User: The target is a pyridoxamine 5'-phosphate oxidase family protein from Streptomyces.

Target sequence: MPSGDQLQDERLAFELLGRTDYGRVATSMRALPFLAAARHVVVDGRILLRMHKGYGYHEACIGSVVAYGADNLSAETARTGQWTVQFVGLCEAIEPTTAELELFGPGPHYVDGELYDPVYMRIEPQLATVHTLYGGRQRQLQRTF

Starting minibinder sequence: NEDKPYTPEEFVIALAHLKSMAAFIAEVEGKMDPKVYARYVENYDRDLARYLRQKAAAKRANQ

The two are predicted to dock like this:
């Protein structure tokens, strides 16, 4: 059983991730470090991802243990508290349900001049990490989210 | 699917990446589902094998 602090950190990490729409998957491509941008949604303690299939980056993610990160480090949130979140887990391809597709919402029509062609994946996180820049996680961040 | 040859810079980067993966894998031992941890070790072993093949191929090309 994880400790109470780890459970609170995990819950906070998912709550914060759910406030954002995009993040970065860190994985290996040809045994080299690689980052891929993704649209994400949080469902039942899982991270669902959408990428443009034409990039081919999904192939480096599927079947691999990856890291996924997001943050609110923009200037508009600097006064009210900033955070980063990271998750580690196995990434697998999925066929999303109709309800899950609705959560993602529409994608772009074109990516780099090609028709958008989405591919969907899921991360079931094994580790979750939260960093806060202005102090305590729950009490100091109430007004920023 | 054939390994594209590494540049000299990519050899340096890949080795550093492997060292970082090994350190983190050691750090998270016992902190993950054992099946997921085993997959992580498998991912590392695959990347290491690729690096070693690249190193061997580069040595032959310089002979």
């Amino acid at each position: 059983m994880p400790s109470g602090d780890q459970l609170q950190d995990e819950r906070l990490a998912f709550e914060l991730l759910g406030r954002t729409d995009y993040g970065r998957v860190a994985t290996s491509m040809r045994a080299l470090p690689f980052l891929a941008a993704a649209r994400h949604v949080v469902v039942d303690g899982r991270i669902l991802l959408r990428m443009h299939k034409g990039y081919g980056y999904h192939e480096a993610c599927i079947g691999s243990v990856v890291a996924y990160g997001a943050d609110n480090l923009s200037a508009e949130t600097a006064r009210t508290g900033q955070w980063t979140v990271q998750f580690v887990g196995l990434c697998e391809a999925i066929e999303p349900t109709t309800a899950e597709l609705e959560l993602f919402g529409p994608g772009p029509h074109y990516v780099d001049g090609e028709l958008y062609d989405p591919v969907y994946m899921r991360i079931e996180p094994q580790l979750a990490t939260v960093h806060t820049l202005y102090g305590g996680r729950q009490r100091q961040l109430q007004r920023t989210f | 699917n054939e390994d594209k040859p590494y540049t000299p810079e990519e050899f340096v980067i890949a080795l550093a990446h492997l060292k970082s993966m090994a350190a983190f894998i050691a750090e998270v031992e016992g902190k993950m589902d054992p099946k997921v941890y085993a997959r992580y070790v498998e991912n590392y072993d695959r990347d290491l094998a690729r690096y070693l093949r690249q190193k061997a191929a580069a040595k032959r090309a310089n002979q």

Model: None of these binders has been made or tested, so all structures and binding effects are predictions.

User: What does M32F do to the binder?

Model: Met32, in a binder loop, rests against the target's Gln126 and Leu127. With phenylalanine there, the candidate is predicted to bind better and becomes the parent sequence. The ring keeps both contacts and also reaches target Val88. Covering more of this nonpolar patch probably outweighs two losses: binder Val28 leaves target Leu127, and binder Arg39 leaves target Val65.

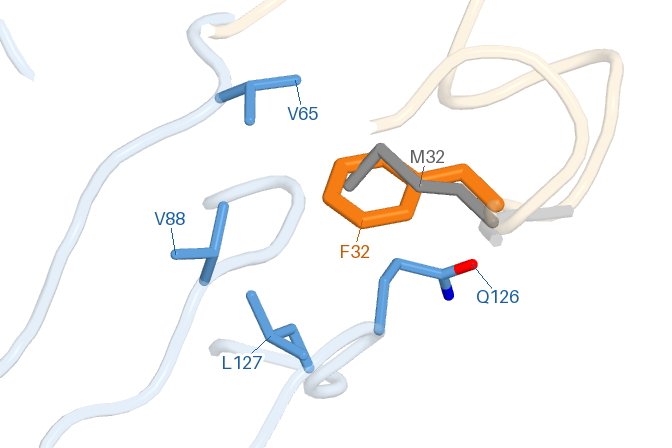
M32F, with the old side chain in gray, the new in orange, and target Val65, Val88, Gln126 and Leu127 in blue. In every panel, a dashed line is a polar contact in that particular model; some don't hold up in repeat predictions, and the text doesn't count them.

User: What about E10D+F32M?

Model: Glu10, in the binder's first helix, forms a salt bridge with target Arg30 and touches target Leu32, while Phe32 covers the target's Val88, Gln126 and Leu127. Predicted binding is about the same, so the parent sequence stays. Asp10 keeps the Leu32 contact without the bridge, and Met32 restores the starting packing. Since methionine alone is less favorable, aspartate may be compensating.

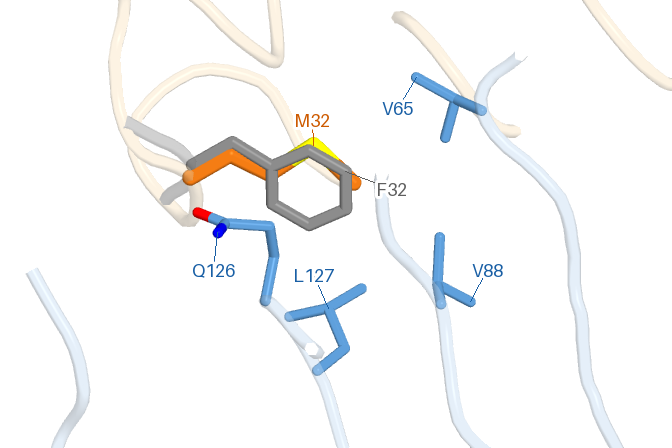
F32M beside target Val65, Val88, Gln126 and Leu127.

User: And K4E?

Model: Lys4, in the binder's opening loop, lies against target Arg30 and hydrogen-bonds to it through its own backbone. This candidate is predicted to bind far worse. No reliable bound arrangement emerges, and the contacts do not explain why, since glutamate might be expected to suit a neighboring arginine.

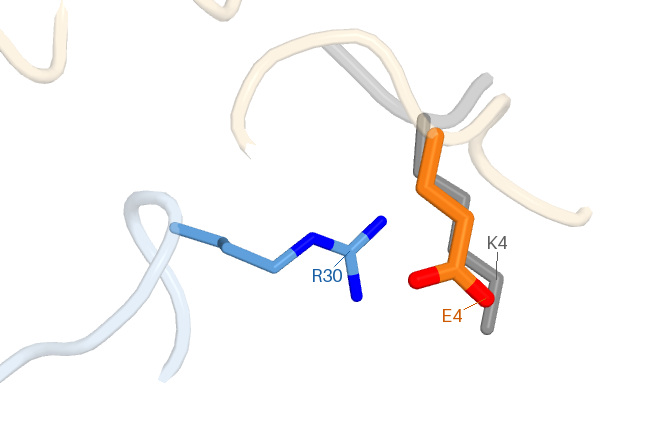
K4E next to target Arg30.

User: How does R50D fare?

Model: Arg50, in the binder's second helix, leans on target Arg30 and Ala31, bringing two positive charges close together. Aspartate makes predicted binding much worse. The binder cannot be placed with confidence, so an opposite charge is apparently not enough. Aspartate may be too short and polar to replace the packing of arginine's hydrocarbon stem.

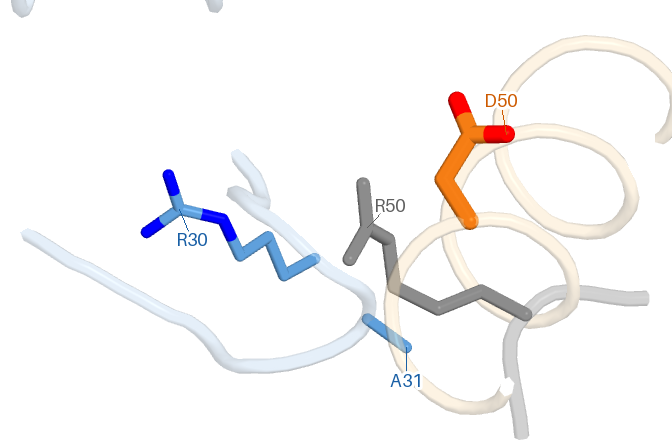
R50D with target Arg30 and Ala31.

User: What happens with F24W+F32V?

Model: The binder's Phe24, in the first helix, and Phe32 share the target's Val88 and Leu127, with Phe32 also meeting Gln126. The pair is predicted to bind far worse, leaving no dependable model of the complex. Tryptophan could crowd the patch or valine could leave it underfilled, but their effects cannot be separated.

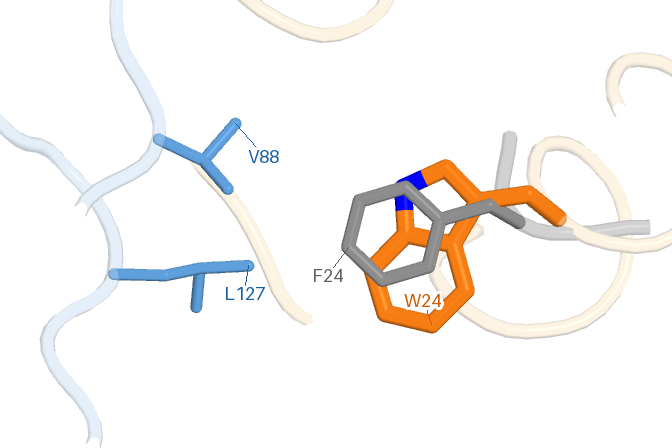
F24W beside target Val88 and Leu127.

User: And F32L+R39H?

Model: Binder Phe32 sits on that same patch, while Arg39, in the second helix, hydrogen-bonds to the backbone of target Gly63 and touches target Leu90. Much worse binding is predicted. The new contacts are uncertain. Leucine offers less surface and histidine less reach than the residues they replace, and either might be responsible.

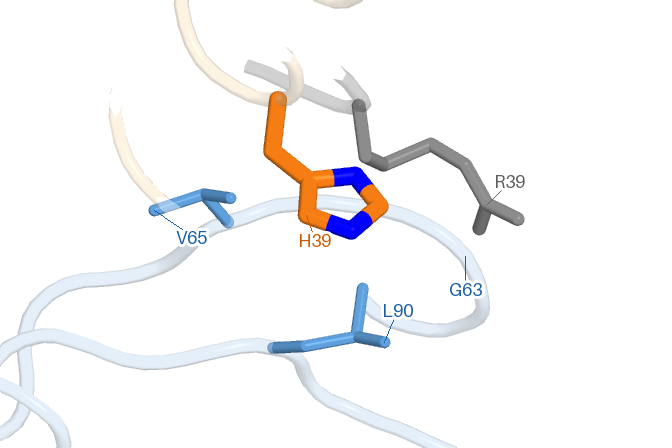
R39H with target Gly63, Val65 and Leu90.

User: What does I13W+R46E give?

Model: Ile13, in the binder's first helix, nestles against target Leu32 and Pro33, while Arg46, in the second, only grazes target Ser28 and Ser64. The candidate is predicted to bind far worse and has no trustworthy placement. Tryptophan may be too bulky here, although the charge reversal could matter as much.

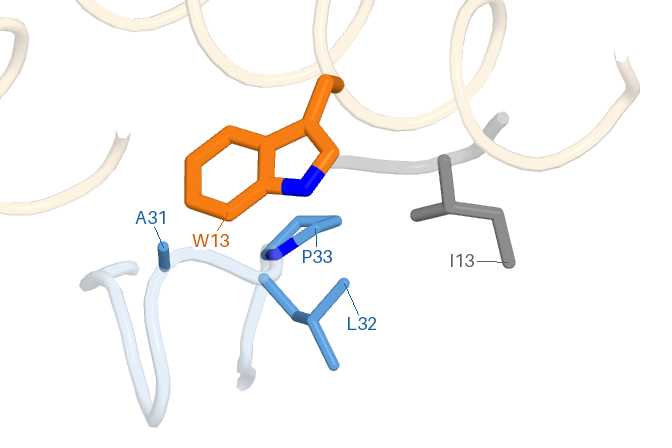
I13W, laid onto the parent sequence's pose, with target Ala31, Leu32 and Pro33.

User: What about R39K?

Model: Binder Arg39 spans the target's Gly63 backbone and Leu90. Lysine leaves predicted binding essentially unchanged, and the parent sequence keeps arginine. Lys39 still meets Leu90 but lacks the hydrogen bond, suggesting that this bond is dispensable when a long, positive side chain remains.

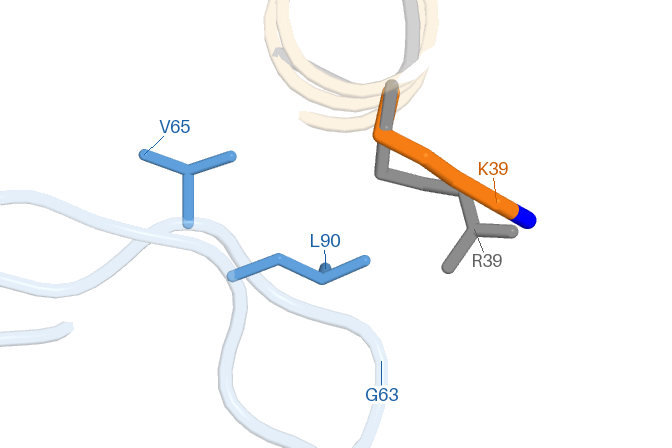
R39K near target Gly63, Val65 and Leu90.

User: How does F32M+R50I compare?

Model: Binder Phe32 contacts target Val88, Gln126 and Leu127, and binder Arg50 lies against target Arg30 and Ala31. This combination is predicted to bind better, and both replacements enter the parent sequence. Met32 gives up Val88, binder Val28 regains Leu127, and Ile50 keeps both of arginine's partners. The candidate differs from the start only by R50I, so that replacement earns the credit, probably because it preserves packing while removing repulsion from Arg30.

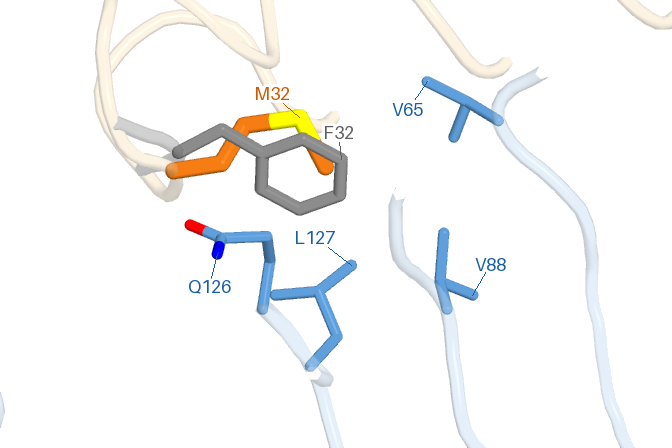
F32M with target Val65, Val88, Gln126 and Leu127.

User: What does Y40V do?

Model: Tyr40, in the binder's second helix, rests on target Val65. With valine, the binder is predicted to bind far worse. Val40 still touches Val65, and binder Arg46 gains a hydrogen bond to target Ser28. However, the binder's His17 and Asn43 lose their bonds to target Ser28 and the Val65 backbone, respectively, and its Val28 leaves target Leu127. The large ring may help seat both helices.

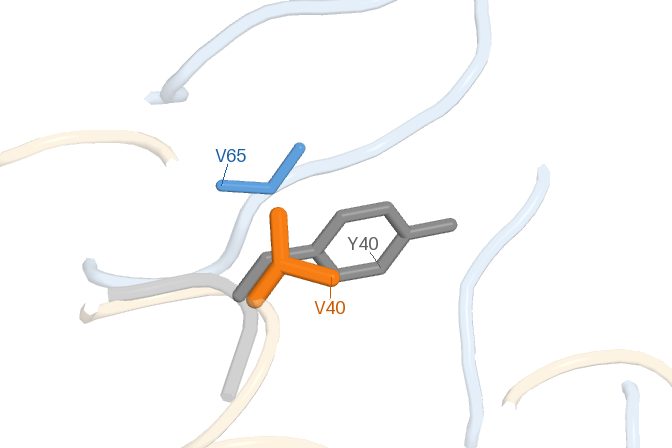
Y40V beside target Val65.

User: And Y6E+A14V?

Model: Tyr6, in the binder's opening loop, lies along target Arg30 and hydrogen-bonds to its backbone. Ala14, in the first helix, just brushes target Ala31 and Leu32. Predicted binding is far worse, with no convincing complex. Losing the ring or crowding the helix face could each contribute, and neither change is isolated.

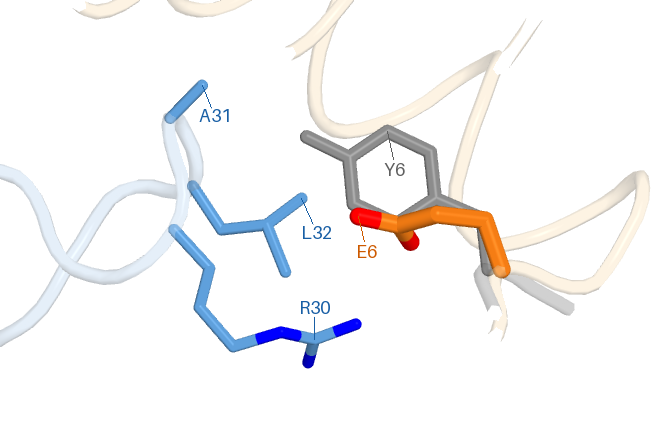
Y6E, laid onto the parent sequence's pose, with target Arg30, Ala31 and Leu32.

User: What comes of N43Q?

Model: Asn43, in the binder's second helix, touches target Ser64 and hydrogen-bonds to the backbone of the flanking Gly63 and Val65. The glutamine candidate is predicted to bind worse. It keeps Ser64 and Val65 but loses the Gly63 bond, and binder Arg46 loses a hydrogen bond to Ser64. The extra carbon likely spoils the amide's fit along this strand.

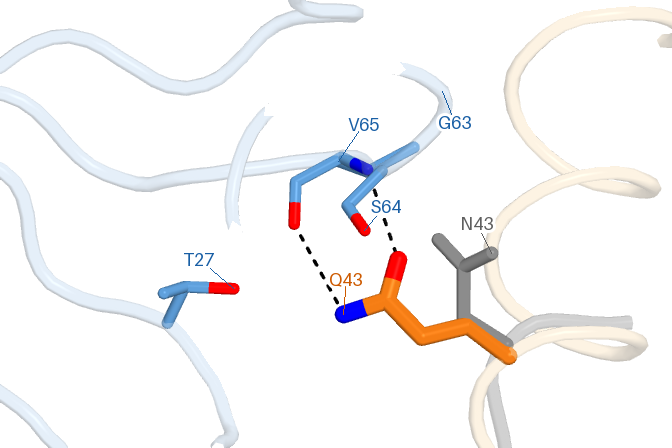
N43Q among target Thr27, Gly63, Ser64 and Val65.

User: How about K31G?

Model: Lys31, in the loop between the binder's helices, makes only glancing contact with target Gln126 and Leu127. Worse binding is predicted for glycine. Those faint contacts persist, while binder Arg39 comes off target Leu90. The local contacts explain little, but glycine may loosen the connecting loop.

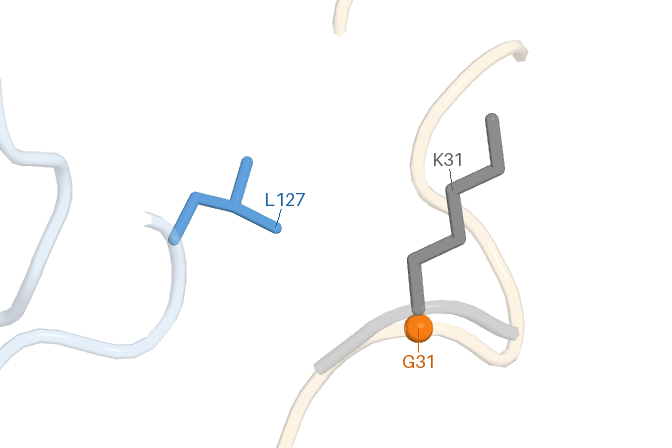
K31G near target Leu127.

User: What happens with E10R?

Model: Binder Glu10 pairs with target Arg30 and touches target Leu32. Reversing its charge gives a candidate predicted to bind far worse. No bound position can be assigned reliably, plausibly because attraction to Arg30 turns into repulsion.

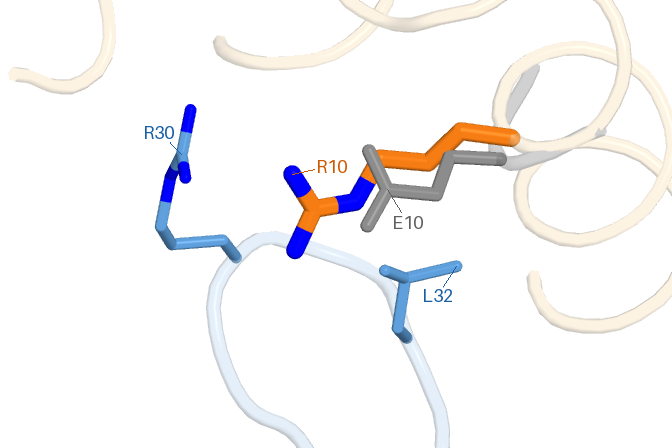
E10R with target Arg30 and Leu32.

User: And H17S?

Model: His17, in the binder's first helix, hydrogen-bonds to target Ser28 and fits against target Leu32 and Pro33. The prediction is for much worse binding. Ser17 retains only Pro33. Binder Ala14 now meets target Ala31, but target Arg30 loses its packing with binder Lys4 and its salt bridge with binder Glu10. Serine seems too small to bond and pack at once.

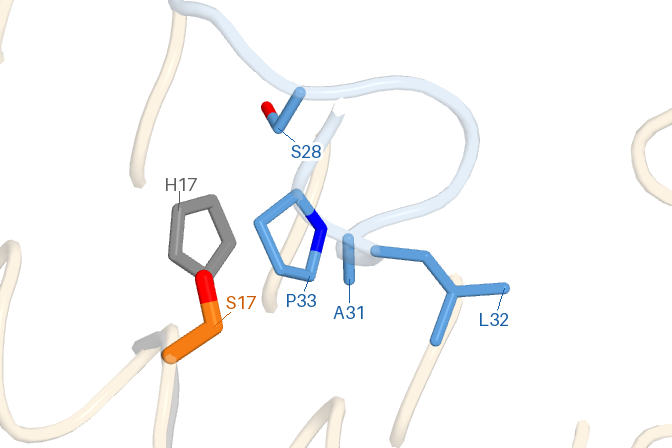
H17S among target Ser28, Ala31, Leu32 and Pro33.

User: What does E10L give?

Model: Binder Glu10 again starts with its bridge to target Arg30 and its contact with target Leu32. The leucine version is predicted to bind worse. It keeps Leu32 but cannot form the bridge, and the binder's Lys4 and Arg39 no longer rest on target Arg30 and Leu90, respectively. Nonpolar contact alone appears insufficient here.

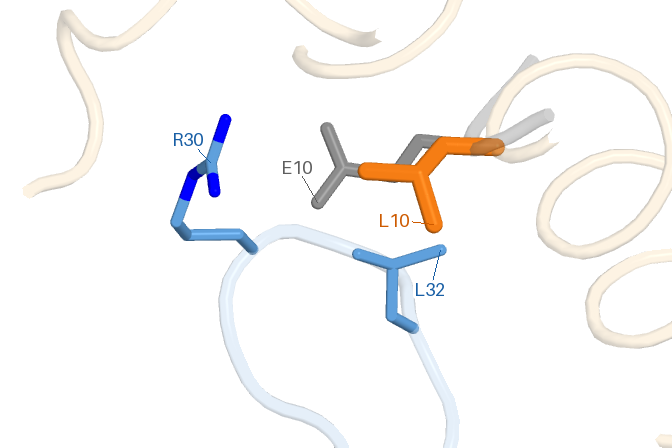
E10L beside target Arg30 and Leu32.

User: And E10D alone?

Model: This shortens binder Glu10, the partner of target Arg30 and Leu32, by one carbon. The candidate is predicted to bind better and becomes the parent sequence. Asp10 touches Leu32 without a salt bridge, so the contacts do not explain the gain. Together with the leucine and arginine results, it suggests that negative charge near Arg30 matters more than a direct bridge.

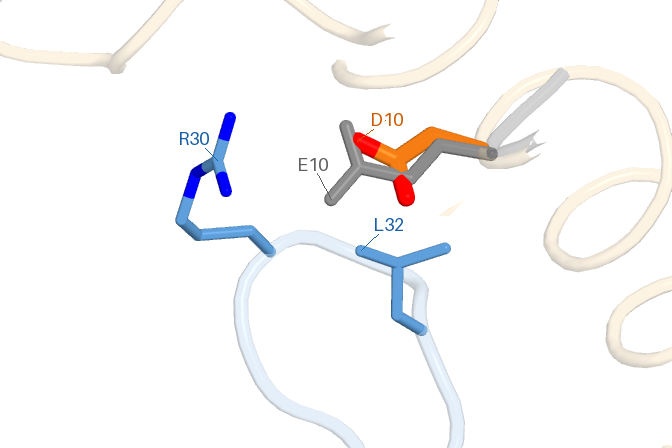
E10D next to target Arg30 and Leu32.

User: What about D47Y?

Model: Asp47, in the binder's second helix, hydrogen-bonds to target Ser28 and contacts target Ala31. With tyrosine, the candidate is predicted to bind far worse. Its bound arrangement is unresolved, but a large ring probably cannot fit where the short carboxylate makes its bond.

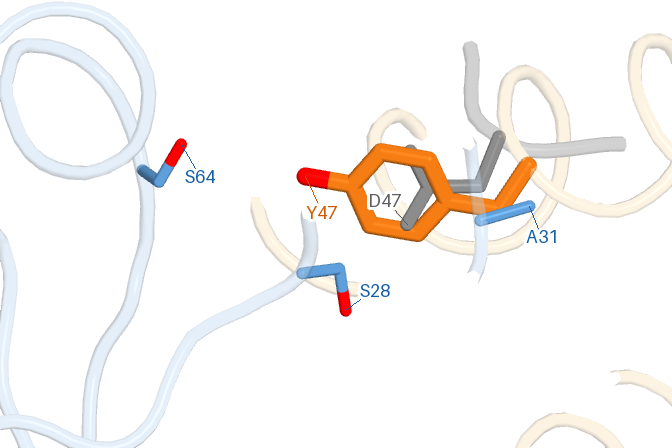
D47Y with target Ser28, Ala31 and Ser64.

User: Which candidate is best overall?

Model: The one carrying E10D+R50I relative to the start. It is predicted to bind far better than the starting binder, and its interface is modelled with confidence.

Final sequence: NEDKPYTPEDFVIALAHLKSMAAFIAEVEGKMDPKVYARYVENYDRDLAIYLRQKAAAKRANQ

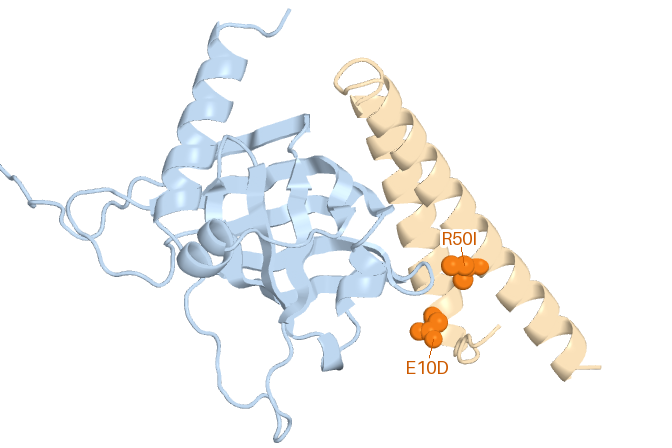
The whole final complex, with the target pale blue, the binder pale orange, and the E10D and R50I side chains as orange spheres.

User: What does this target want from a binder?

Model: Around the target's Arg30 and Ala31 loop, the predictions favor nonpolar isoleucine at binder position 50, an acidic residue at 10, preferably aspartate, and retention of Lys4. Target Ser28 is best served by hydrogen bonds from binder His17 and Asp47. The target strand from Gly63 to Val65 favors the short amide of binder Asn43 and the ring of Tyr40, while binder position 39 accepts arginine or lysine.

The favored models also cover target Leu32 and Pro33 with binder Ile13, and the target's Val88 and Leu127 patch with binder Phe24, Val28 and methionine or phenylalanine at 32. Phenylalanine is preferred in the starting background but is untried alongside Ile50. Keeping binder Tyr6, Ile13 and Phe24 looks prudent, though their replacements appear only in pairs.

The predictions argue against reversing charge at binder positions 4, 10 or 50, shrinking His17 or Tyr40, enlarging Asn43 or Asp47, and putting glycine at position 31.